# Antibody substitutions against a YcfA family protein

The target is a YcfA family protein from Cyanobacteriota: MPRKIREFKAEIAREGFVYLPKRGKGSHERWQHPLIKKTLTISGKDGDDVPFYLEKQLTKLLIELQQLRENQE

The starting antibody Fv, with VH and VL each numbered sequentially: VH: QVQLQQPGTELVKPGASVKLSCKASGYTFILYYMHWVKQRPGQGLEWIGHILPLTGNINYNEKFKRMATLTVDKSSSTAYMQLSSLTSEDSAVYYCARRELTGPVKMDYWGQGTSVTVSS VL: EIQMTQTTSSLSASLGDRVTISCRASQDVSDDLNWYQQKPDGTVKLLIYYADNLESGVPSRFSGSGSGTDYSLTISNLEQEDIATYFCQQHTVDPVTFGGGTKLEIK

Backbone model:
């Protein structure tokens, strides 16, 4: 059973992703971690299920982020 | 066969610190948040915080932020919680519980708990 | 912080009974509500997640219901092994909070 979009957004905010301001009335939200030049694009309402591909993207980005931090040491 | 192994008891003097362990096995340790929960005798459950071993990111309940410190050792798949400046109010059972990084938000497996007694 | 209230702290019932345990949130938790069972030996087990989803391996006599601020756990056909304390837990807003628990005893 997937988690909800609102829960996914709360988690990525805790992990340091920031919401990028919209330029219009689009339903998609863009979130970016300041150390990575990649974005997560989130579509759907806060009560919708998170699609599996978005969970896979988050996992990949968190692994990449951790590798970046270890190399900066 | 998921396991979260916690020591059964810890006896501690007032004002001292204790470091509680939670050794994980049977799953991919770094892909699960580790939560910590306090239960005083005959009382309900209080959430202390969680840590994601993958990133080291920690989220504390503000109530516990000044006395609890969460860490992990990825090489031994062990989560730790250090409790400092203990008083009798801190005598409780302390649980670790995991939550998958992805998927539904649920603490789907709990350790057996460590009973901490603070007495002179 | 969201306060979770289980008004009934102790409940007695007979084997075979249908038992309902209530949980009320101080504000809407949007079905972000889980139920846990704590056996007398301290063992804690997840029963229900997102208000009404049965965790794998949990007997089908357990069910959850409710929405908004009012939630319930129902045990149909009560068995001896159901002697435990039951906690609701919200995860909509940090900090995660639990109800005070409802201790279930067999008459």
């Amino acid at each position: 059973m997937p988690r909800k979009i609102r829960e996914f957004k709360a988690e990525i905010a805790r992990e340091g992703f920031v919401y990028l301001p919209k330029r219009g009335k689009g339903s998609h939200e863009r979130w970016q971690h300041p150390l990575i030049k990649k974005t997560l694009t989130i579509s759907g309402k806060d009560g919708d299920d998170v699609p599996f591909y978005l969970e896979k993207q988050l996992t990949k980005l968190l692994i990449e982020l951790q590798q970046l931090r270890e190399n900066q040491e | 066969q998921v396991q979260l192994q916690q020591p059964g008891t810890e006896l501690v003097k007032p004002g001292a610190s204790v470091k509680l362990s939670c050794k994980a096995s049977g799953y991919t340790f770094i892909l699960y948040y580790m939560h910590w929960v306090k239960q005083r005798p005959g009382q309900g459950l209080e959430w202390i915080g969680h840590i994601l071993p993958l990133t080291g990111n920690i989220n504390y309940n503000e109530k516990f932020k000044r006395m609890a410190t969460l860490t992990v050792d990825k090489s031994s798949s062990t989560a730790y919680m250090q409790l400092s400046s203990l008083t009798s109010e801190d005598s409780a059972v302390y649980y670790c519980a995991r939550r998958e990084l992805t998927g539904p938000v649920k603490m789907d497996y709990w350790g057996q708990g460590t009973s901490v007694t603070v007495s002179s | 912080e969201i306060q979770m209230t289980q008004t009934t702290s102790s409940l007695s019932a007979s084997l075979g009974d249908r038992v309902t345990i209530s949980c009320r949130a101080s504000q809407d938790v949007s079905d972000d509500l889980n139920w846990y069972q704590q056996k007398p030996d301290g063992t804690v087990k997840l029963l229900i997640y997102y208000a009404d989803n049965l965790e794998s391996g949990v007997p089908s006599r357990f069910s959850g219901s409710g929405s908004g601020t009012d939630y319930s756990l129902t045990i149909s056909n009560l068995e001896q092994e159901d002697i435990a304390t039951y906690f609701c837990q919200q995860h909509t807003v940090d900090p995660v909070t639990f109800g005070g628990g409802t201790k279930l005893e067999i008459k």

All structures and binding effects described here come from computation, and none has been measured.

## The heavy-chain loops and CDR-L1

What does leucine do in place of VH Pro104?

Predicted affinity falls. In the starting design, this CDR-H3 proline rests against Met1, in the loop that begins the target chain. The leucine candidate has no reliable pose, so its contacts are unknown. Leucine reaches farther than proline, and there may be little room for it here.

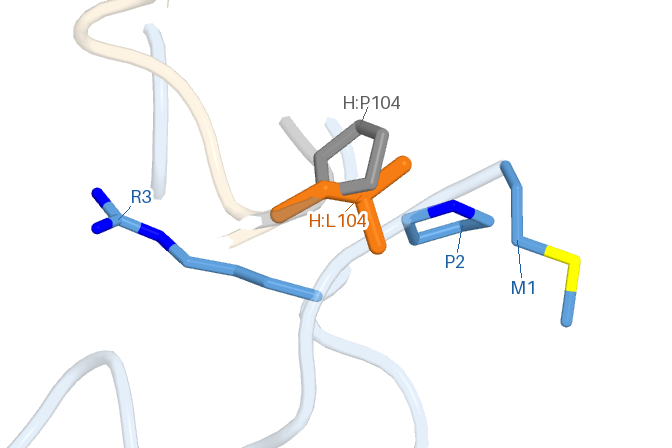
Leucine (orange) in place of VH Pro104 (gray), overlaid on the earlier pose, with target Met1, Pro2 and Arg3 (blue). Each close-up shows one of several predicted models, with close polar atoms joined by dashes; some don't hold up in repeat predictions, and the text doesn't count them.

How does isoleucine fare in place of VH Leu54?

The modelled interface deteriorates. Leu54, in CDR-H2, lies against the target's Leu62 and Ile63, a hydrophobic patch on a helix. Isoleucine is equally large and nonpolar, which suggests that shape matters, but the candidate cannot be placed confidently enough to show how.

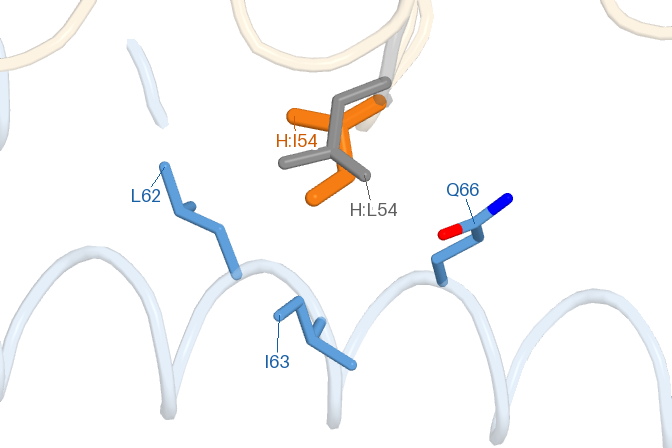
Isoleucine in place of VH Leu54, with target Leu62, Ile63 and Gln66.

What follows from glutamine in place of VH Tyr33?

This candidate is expected to be a weaker binder. The CDR-H1 tyrosine hydrogen-bonds to the target's Glu11 and Glu15 and also packs against Glu11. No dependable pose emerges for glutamine. It can donate hydrogen bonds too, but probably cannot match the ring's reach and broad packing surface.

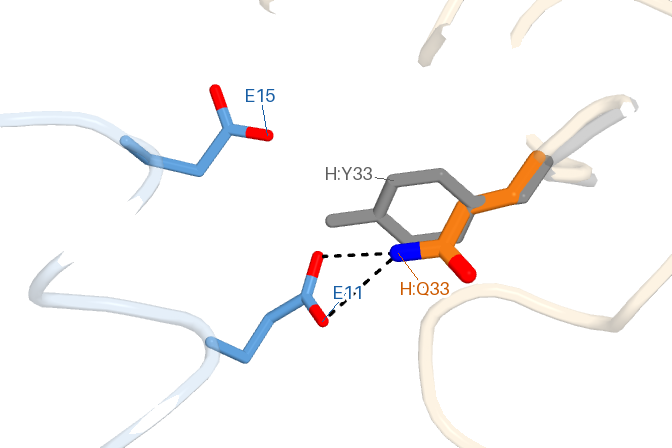
Glutamine in place of VH Tyr33, with target Glu11 and Glu15.

What about methionine in place of VH Leu54?

Predicted affinity falls, and the binding pose is uncertain. Methionine could in principle cover the target's Leu62 and Ile63 as leucine does. It is longer and more flexible, however, and the patch may prefer a compact partner.

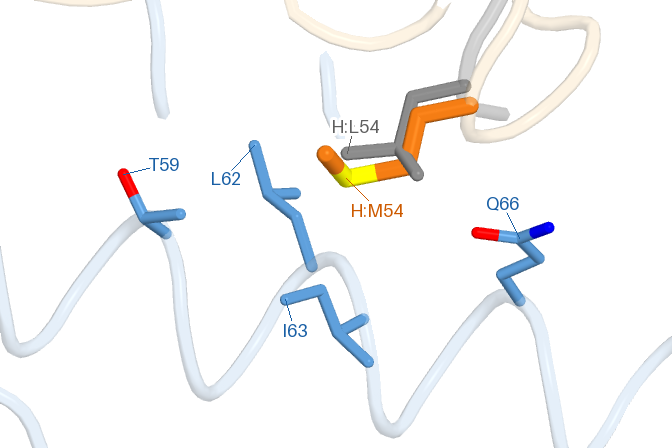
Methionine in place of VH Leu54, with target Thr59, Leu62, Ile63 and Gln66.

What is the effect of aspartate in place of VL Ser30?

The modelled interface deteriorates. Ser30, in CDR-L1, hydrogen-bonds through its backbone to the target's Arg6. An acid would seem to suit that arginine, but the candidate yields no trustworthy pose, and the known contacts do not explain the loss. The starting design remains the incumbent, the best design so far.

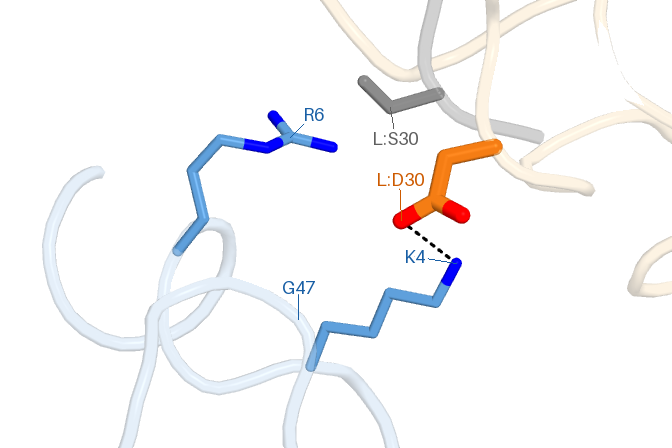
Aspartate in place of VL Ser30, with target Lys4, Arg6 and Gly47.

## CDR-H2 and CDR-H3

What happens with threonine in place of VH Asn57?

Predicted affinity rises sharply, and this candidate becomes the incumbent. The CDR-H2 asparagine hydrogen-bonds to the backbone of the target's Arg14 and packs against its Glu15. Threonine keeps the packing and hydrogen-bonds to Glu15 instead. A hydroxyl is a good donor to a carboxylate, and holding it on a short, branched side chain plausibly makes for a better fit against this helix.

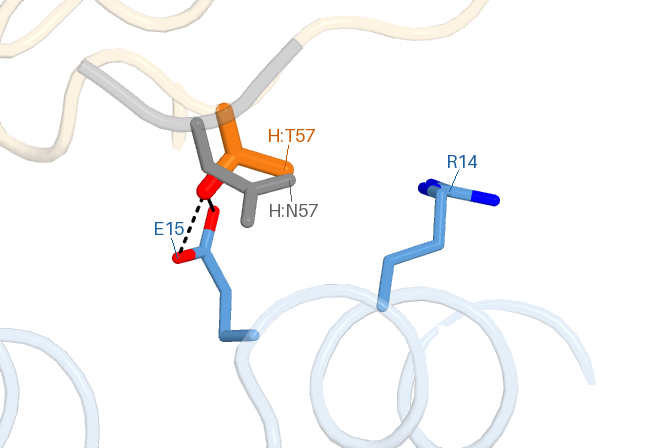
Threonine in place of VH Asn57, with target Arg14 and Glu15.

How does phenylalanine do in place of VH Pro104?

The modelled interface deteriorates badly. Where proline packs against the target's Met1, the aromatic candidate finds no convincing pose. Taken with the leucine result, this suggests that the position has little space for bulk.

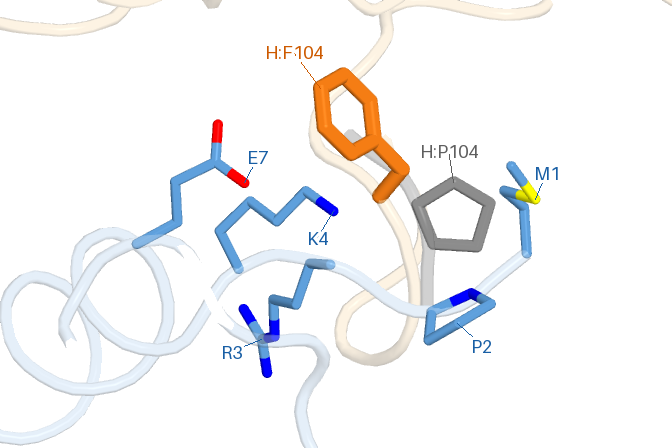
Phenylalanine in place of VH Pro104, with target Met1, Pro2, Arg3, Lys4 and Glu7.

And alanine in place of VH Pro104?

Predicted affinity is essentially unchanged, so the incumbent stays. Proline's packing on the target's Met1 gives way to a hydrogen bond between the two backbones. Elsewhere, VL Tyr50 stops packing against the target's Arg3. The gains and losses may cancel, and a small side chain appears to be tolerated.

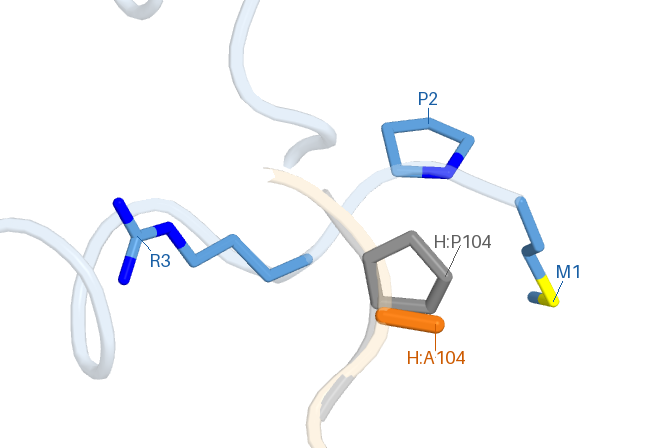
Alanine in place of VH Pro104, with target Met1, Pro2 and Arg3.

What comes of combining arginine in place of VH Leu52, valine in place of VH Thr102 and glutamate in place of VH Gly103?

The result is expected to be a much weaker binder, and its pose is unresolved. In the incumbent, Leu52 of CDR-H2 only grazes the target's Glu15 and Leu62. In CDR-H3, Thr102 packs against the target's Glu55, while the Gly103 backbone hydrogen-bonds to it. A new glutamate could repel Glu55 or crowd the loop, but no single substitution can be blamed.

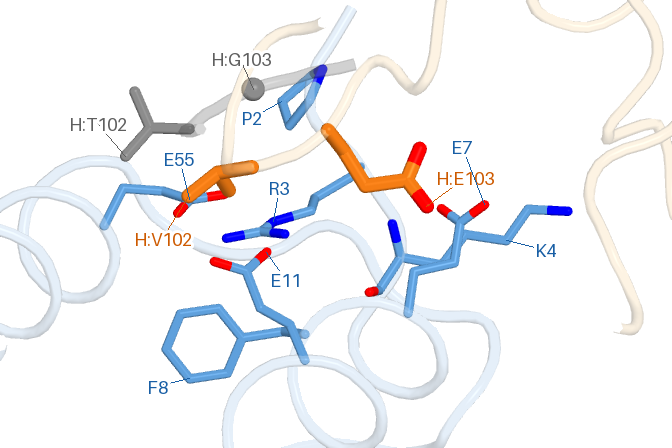
Glutamate in place of VH Gly103 and valine in place of VH Thr102, overlaid on the earlier pose, with target residues including Arg3, Glu7, Glu11 and Glu55.

## The light chain and the neighboring VH loops

What does arginine do in place of VL Thr92?

The modelled interface improves, making this candidate the incumbent. The CDR-L3 threonine hardly reaches the target's Arg6, whereas arginine packs against it. That brings two positive charges close together, which is usually a cost. Arginines can stack their flat guanidinium groups, though, and VL Asp32, which forms a salt bridge with Arg6, may soften the repulsion.

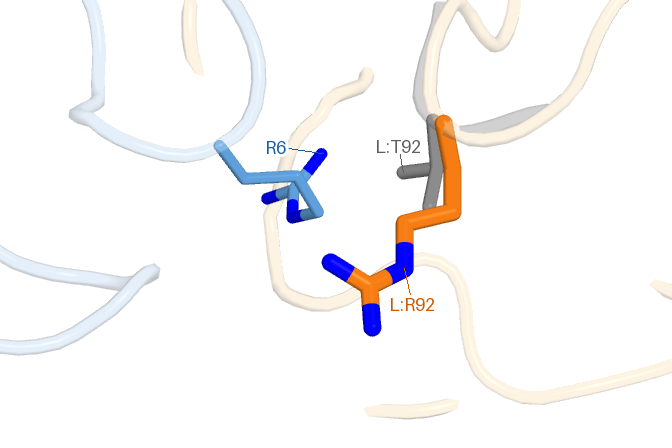
Arginine in place of VL Thr92, with target Arg6.

How does a candidate fare with tyrosine in place of VH Leu54, leucine in place of VH Gly103 and arginine in place of VL Tyr49?

Predicted affinity falls steeply, and no pose can be trusted. In the incumbent, Leu54 covers the target's Leu62 and Ile63. Gly103 now lies only lightly against the target's Arg3 and Glu55, and the framework residue Tyr49 brushes its Met1. Added bulk at either VH position could obstruct the fit, but the three effects cannot be separated.

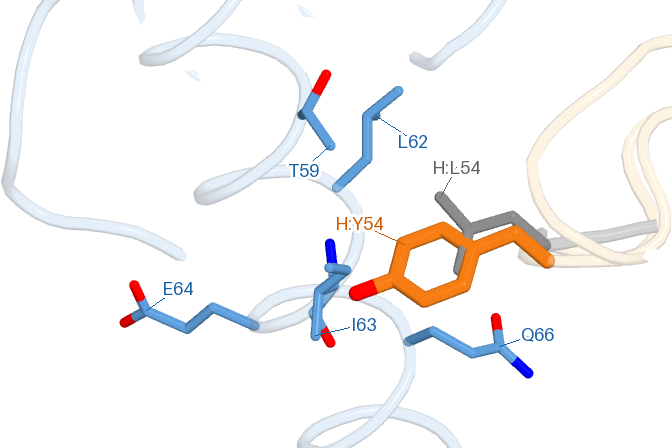
Tyrosine in place of VH Leu54, overlaid on the earlier pose, with target Thr59, Leu62, Ile63, Glu64 and Gln66.

What about isoleucine in place of VH Val105, aspartate in place of VL Ser30 and threonine in place of VL Arg92?

The modelled interface deteriorates markedly. Valine, in CDR-H3, packs against the target's Glu7, while isoleucine meets its Arg3 instead. Aspartate keeps the backbone hydrogen bond that serine now makes to the target's Lys4, and adds salt bridges to Lys4 and Arg6. VH Arg99 also gains one with the target's Glu11, but threonine gives up the packing on Arg6.

The extra salt bridges are evidently not enough. Aspartate was unfavorable alone and threonine undoes an earlier gain, so both may contribute, though their shares and that of isoleucine are unknown.

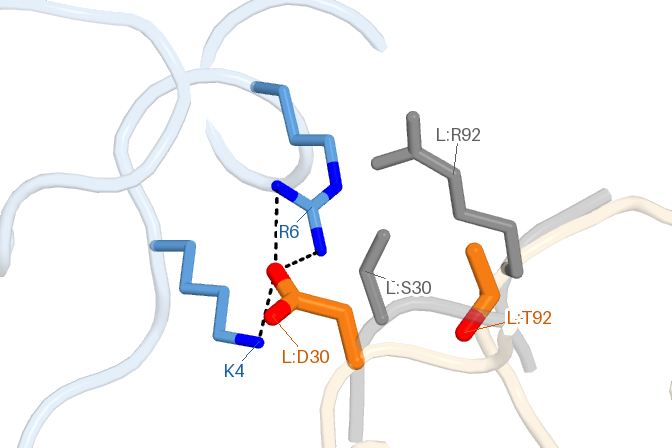
Aspartate in place of VL Ser30 and threonine in place of VL Arg92, with target Lys4 and Arg6.

What is the effect of lysine in place of VL His91?

Predicted affinity holds about level, and the incumbent is kept. The CDR-L3 histidine hydrogen-bonds to the target's Glu7. Lysine makes a salt bridge there instead, and VH Val105 picks up packing against the target's Arg3. The cost of drawing a flexible, charged side chain out of water may offset the new attraction.

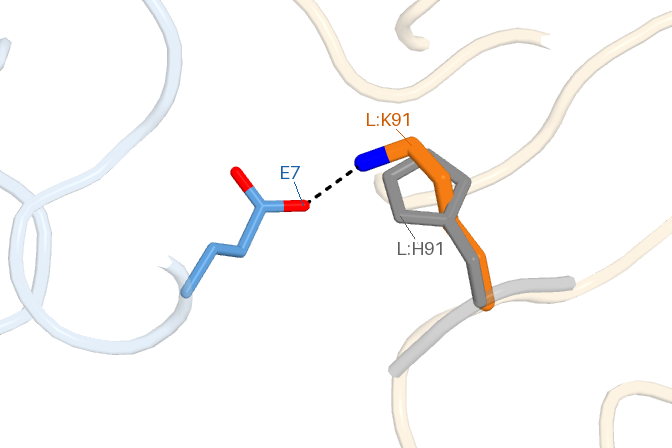
Lysine in place of VL His91, with target Glu7.

What happens with asparagine in place of VL Arg92?

This candidate is expected to be a far weaker binder. Asparagine removes the like-charge pairing with the target's Arg6 and makes a backbone hydrogen bond to it, but the packing disappears. As with threonine, a short side chain seems unable to replace the surface that arginine lays against Arg6.

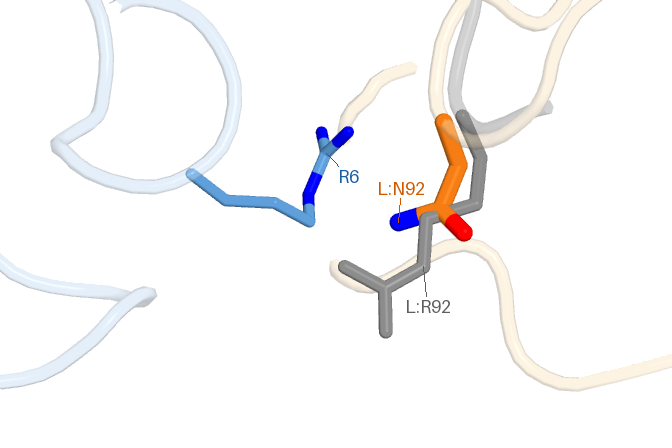
Asparagine in place of VL Arg92, with target Arg6.

What follows from asparagine in place of VH Tyr32, alanine in place of VH Pro104 and lysine in place of VL His91?

Predicted affinity rises, and all three substitutions pass into the new incumbent. Alanine both packs against the target's Met1, as proline did, and bonds to it backbone to backbone. Lysine turns histidine's hydrogen bond with the target's Glu7 into a salt bridge, and VH Val105 gains packing on its Arg3. Neither tyrosine nor asparagine at position 32, in CDR-H1, touches the target steadily.

Alanine and lysine each made little difference alone. They may work better together, or asparagine may act indirectly on loop shape, so the credit belongs to the set.

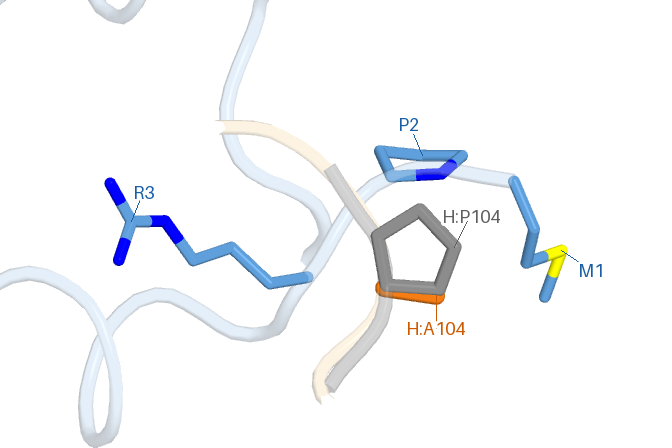
Alanine in place of VH Pro104, with target Met1, Pro2 and Arg3.

## The hydrophobic patch under CDR-H2

How does valine fare in place of VH Leu54?

The modelled interface is about as good as before, and leucine stays. Both side chains pack against the target's Leu62, Ile63 and Gln66. With valine, VH Leu31 also meets the target's Thr59, and VH Lys74 hydrogen-bonds to its Gln66. Valine branches next to the backbone just as isoleucine does, so branching alone is unlikely to explain isoleucine's result, although that was tested in an earlier design.

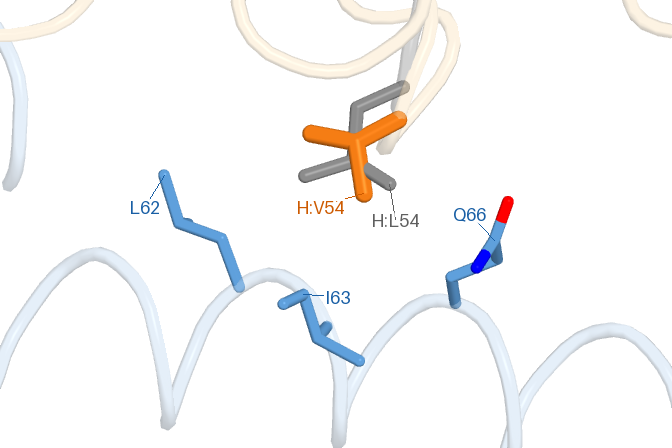
Valine in place of VH Leu54, with target Leu62, Ile63 and Gln66.

## The interface as a whole

The best design carries VH Asn32, Thr57 and Ala104 with VL Lys91 and Arg92. It has a confidently modelled interface and is expected to be a much stronger binder than the starting Fv.

Its sequence is: VH: QVQLQQPGTELVKPGASVKLSCKASGYTFILNYMHWVKQRPGQGLEWIGHILPLTGTINYNEKFKRMATLTVDKSSSTAYMQLSSLTSEDSAVYYCARRELTGAVKMDYWGQGTSVTVSS VL: EIQMTQTTSSLSASLGDRVTISCRASQDVSDDLNWYQQKPDGTVKLLIYYADNLESGVPSRFSGSGSGTDYSLTISNLEQEDIATYFCQQKRVDPVTFGGGTKLEIK

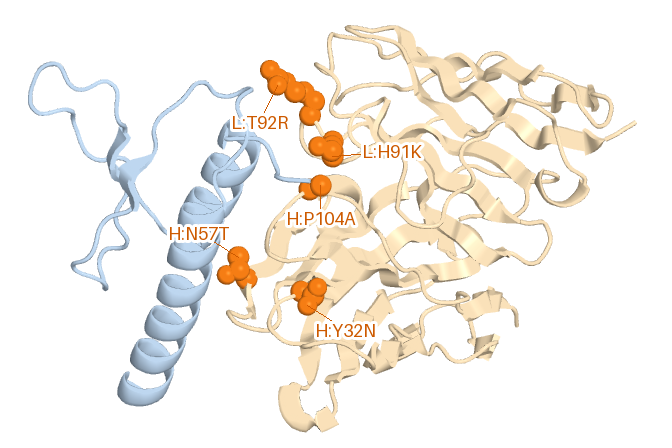
The final complex, with the target in pale blue, the binder in pale orange and the side chains that differ from the start as orange spheres.

The predictions favor hydrogen-bond donors and positive charge along the target's acidic helix face: VH Thr57 and Thr55 at Glu15, VH Tyr33 and Arg99 at Glu11, and VL Tyr50 with lysine or histidine at VL 91 for Glu7. At the target's Arg6, they favor the long side chain of VL Arg92 despite its charge, alongside the salt bridge from VL Asp32. Further salt bridges, untested by substitution, join VL Asp94 to the target's Arg14 and VH Lys74 to its Glu70.

The target's Leu62 and Ile63 are best met by leucine or valine at VH 54, and its Met1 by alanine or proline at VH 104. The predictions argue against bulk at VH 104, isoleucine or methionine at VH 54, glutamine at VH 33, threonine or asparagine at VL 92, and aspartate at VL 30, however well its charge seems to match.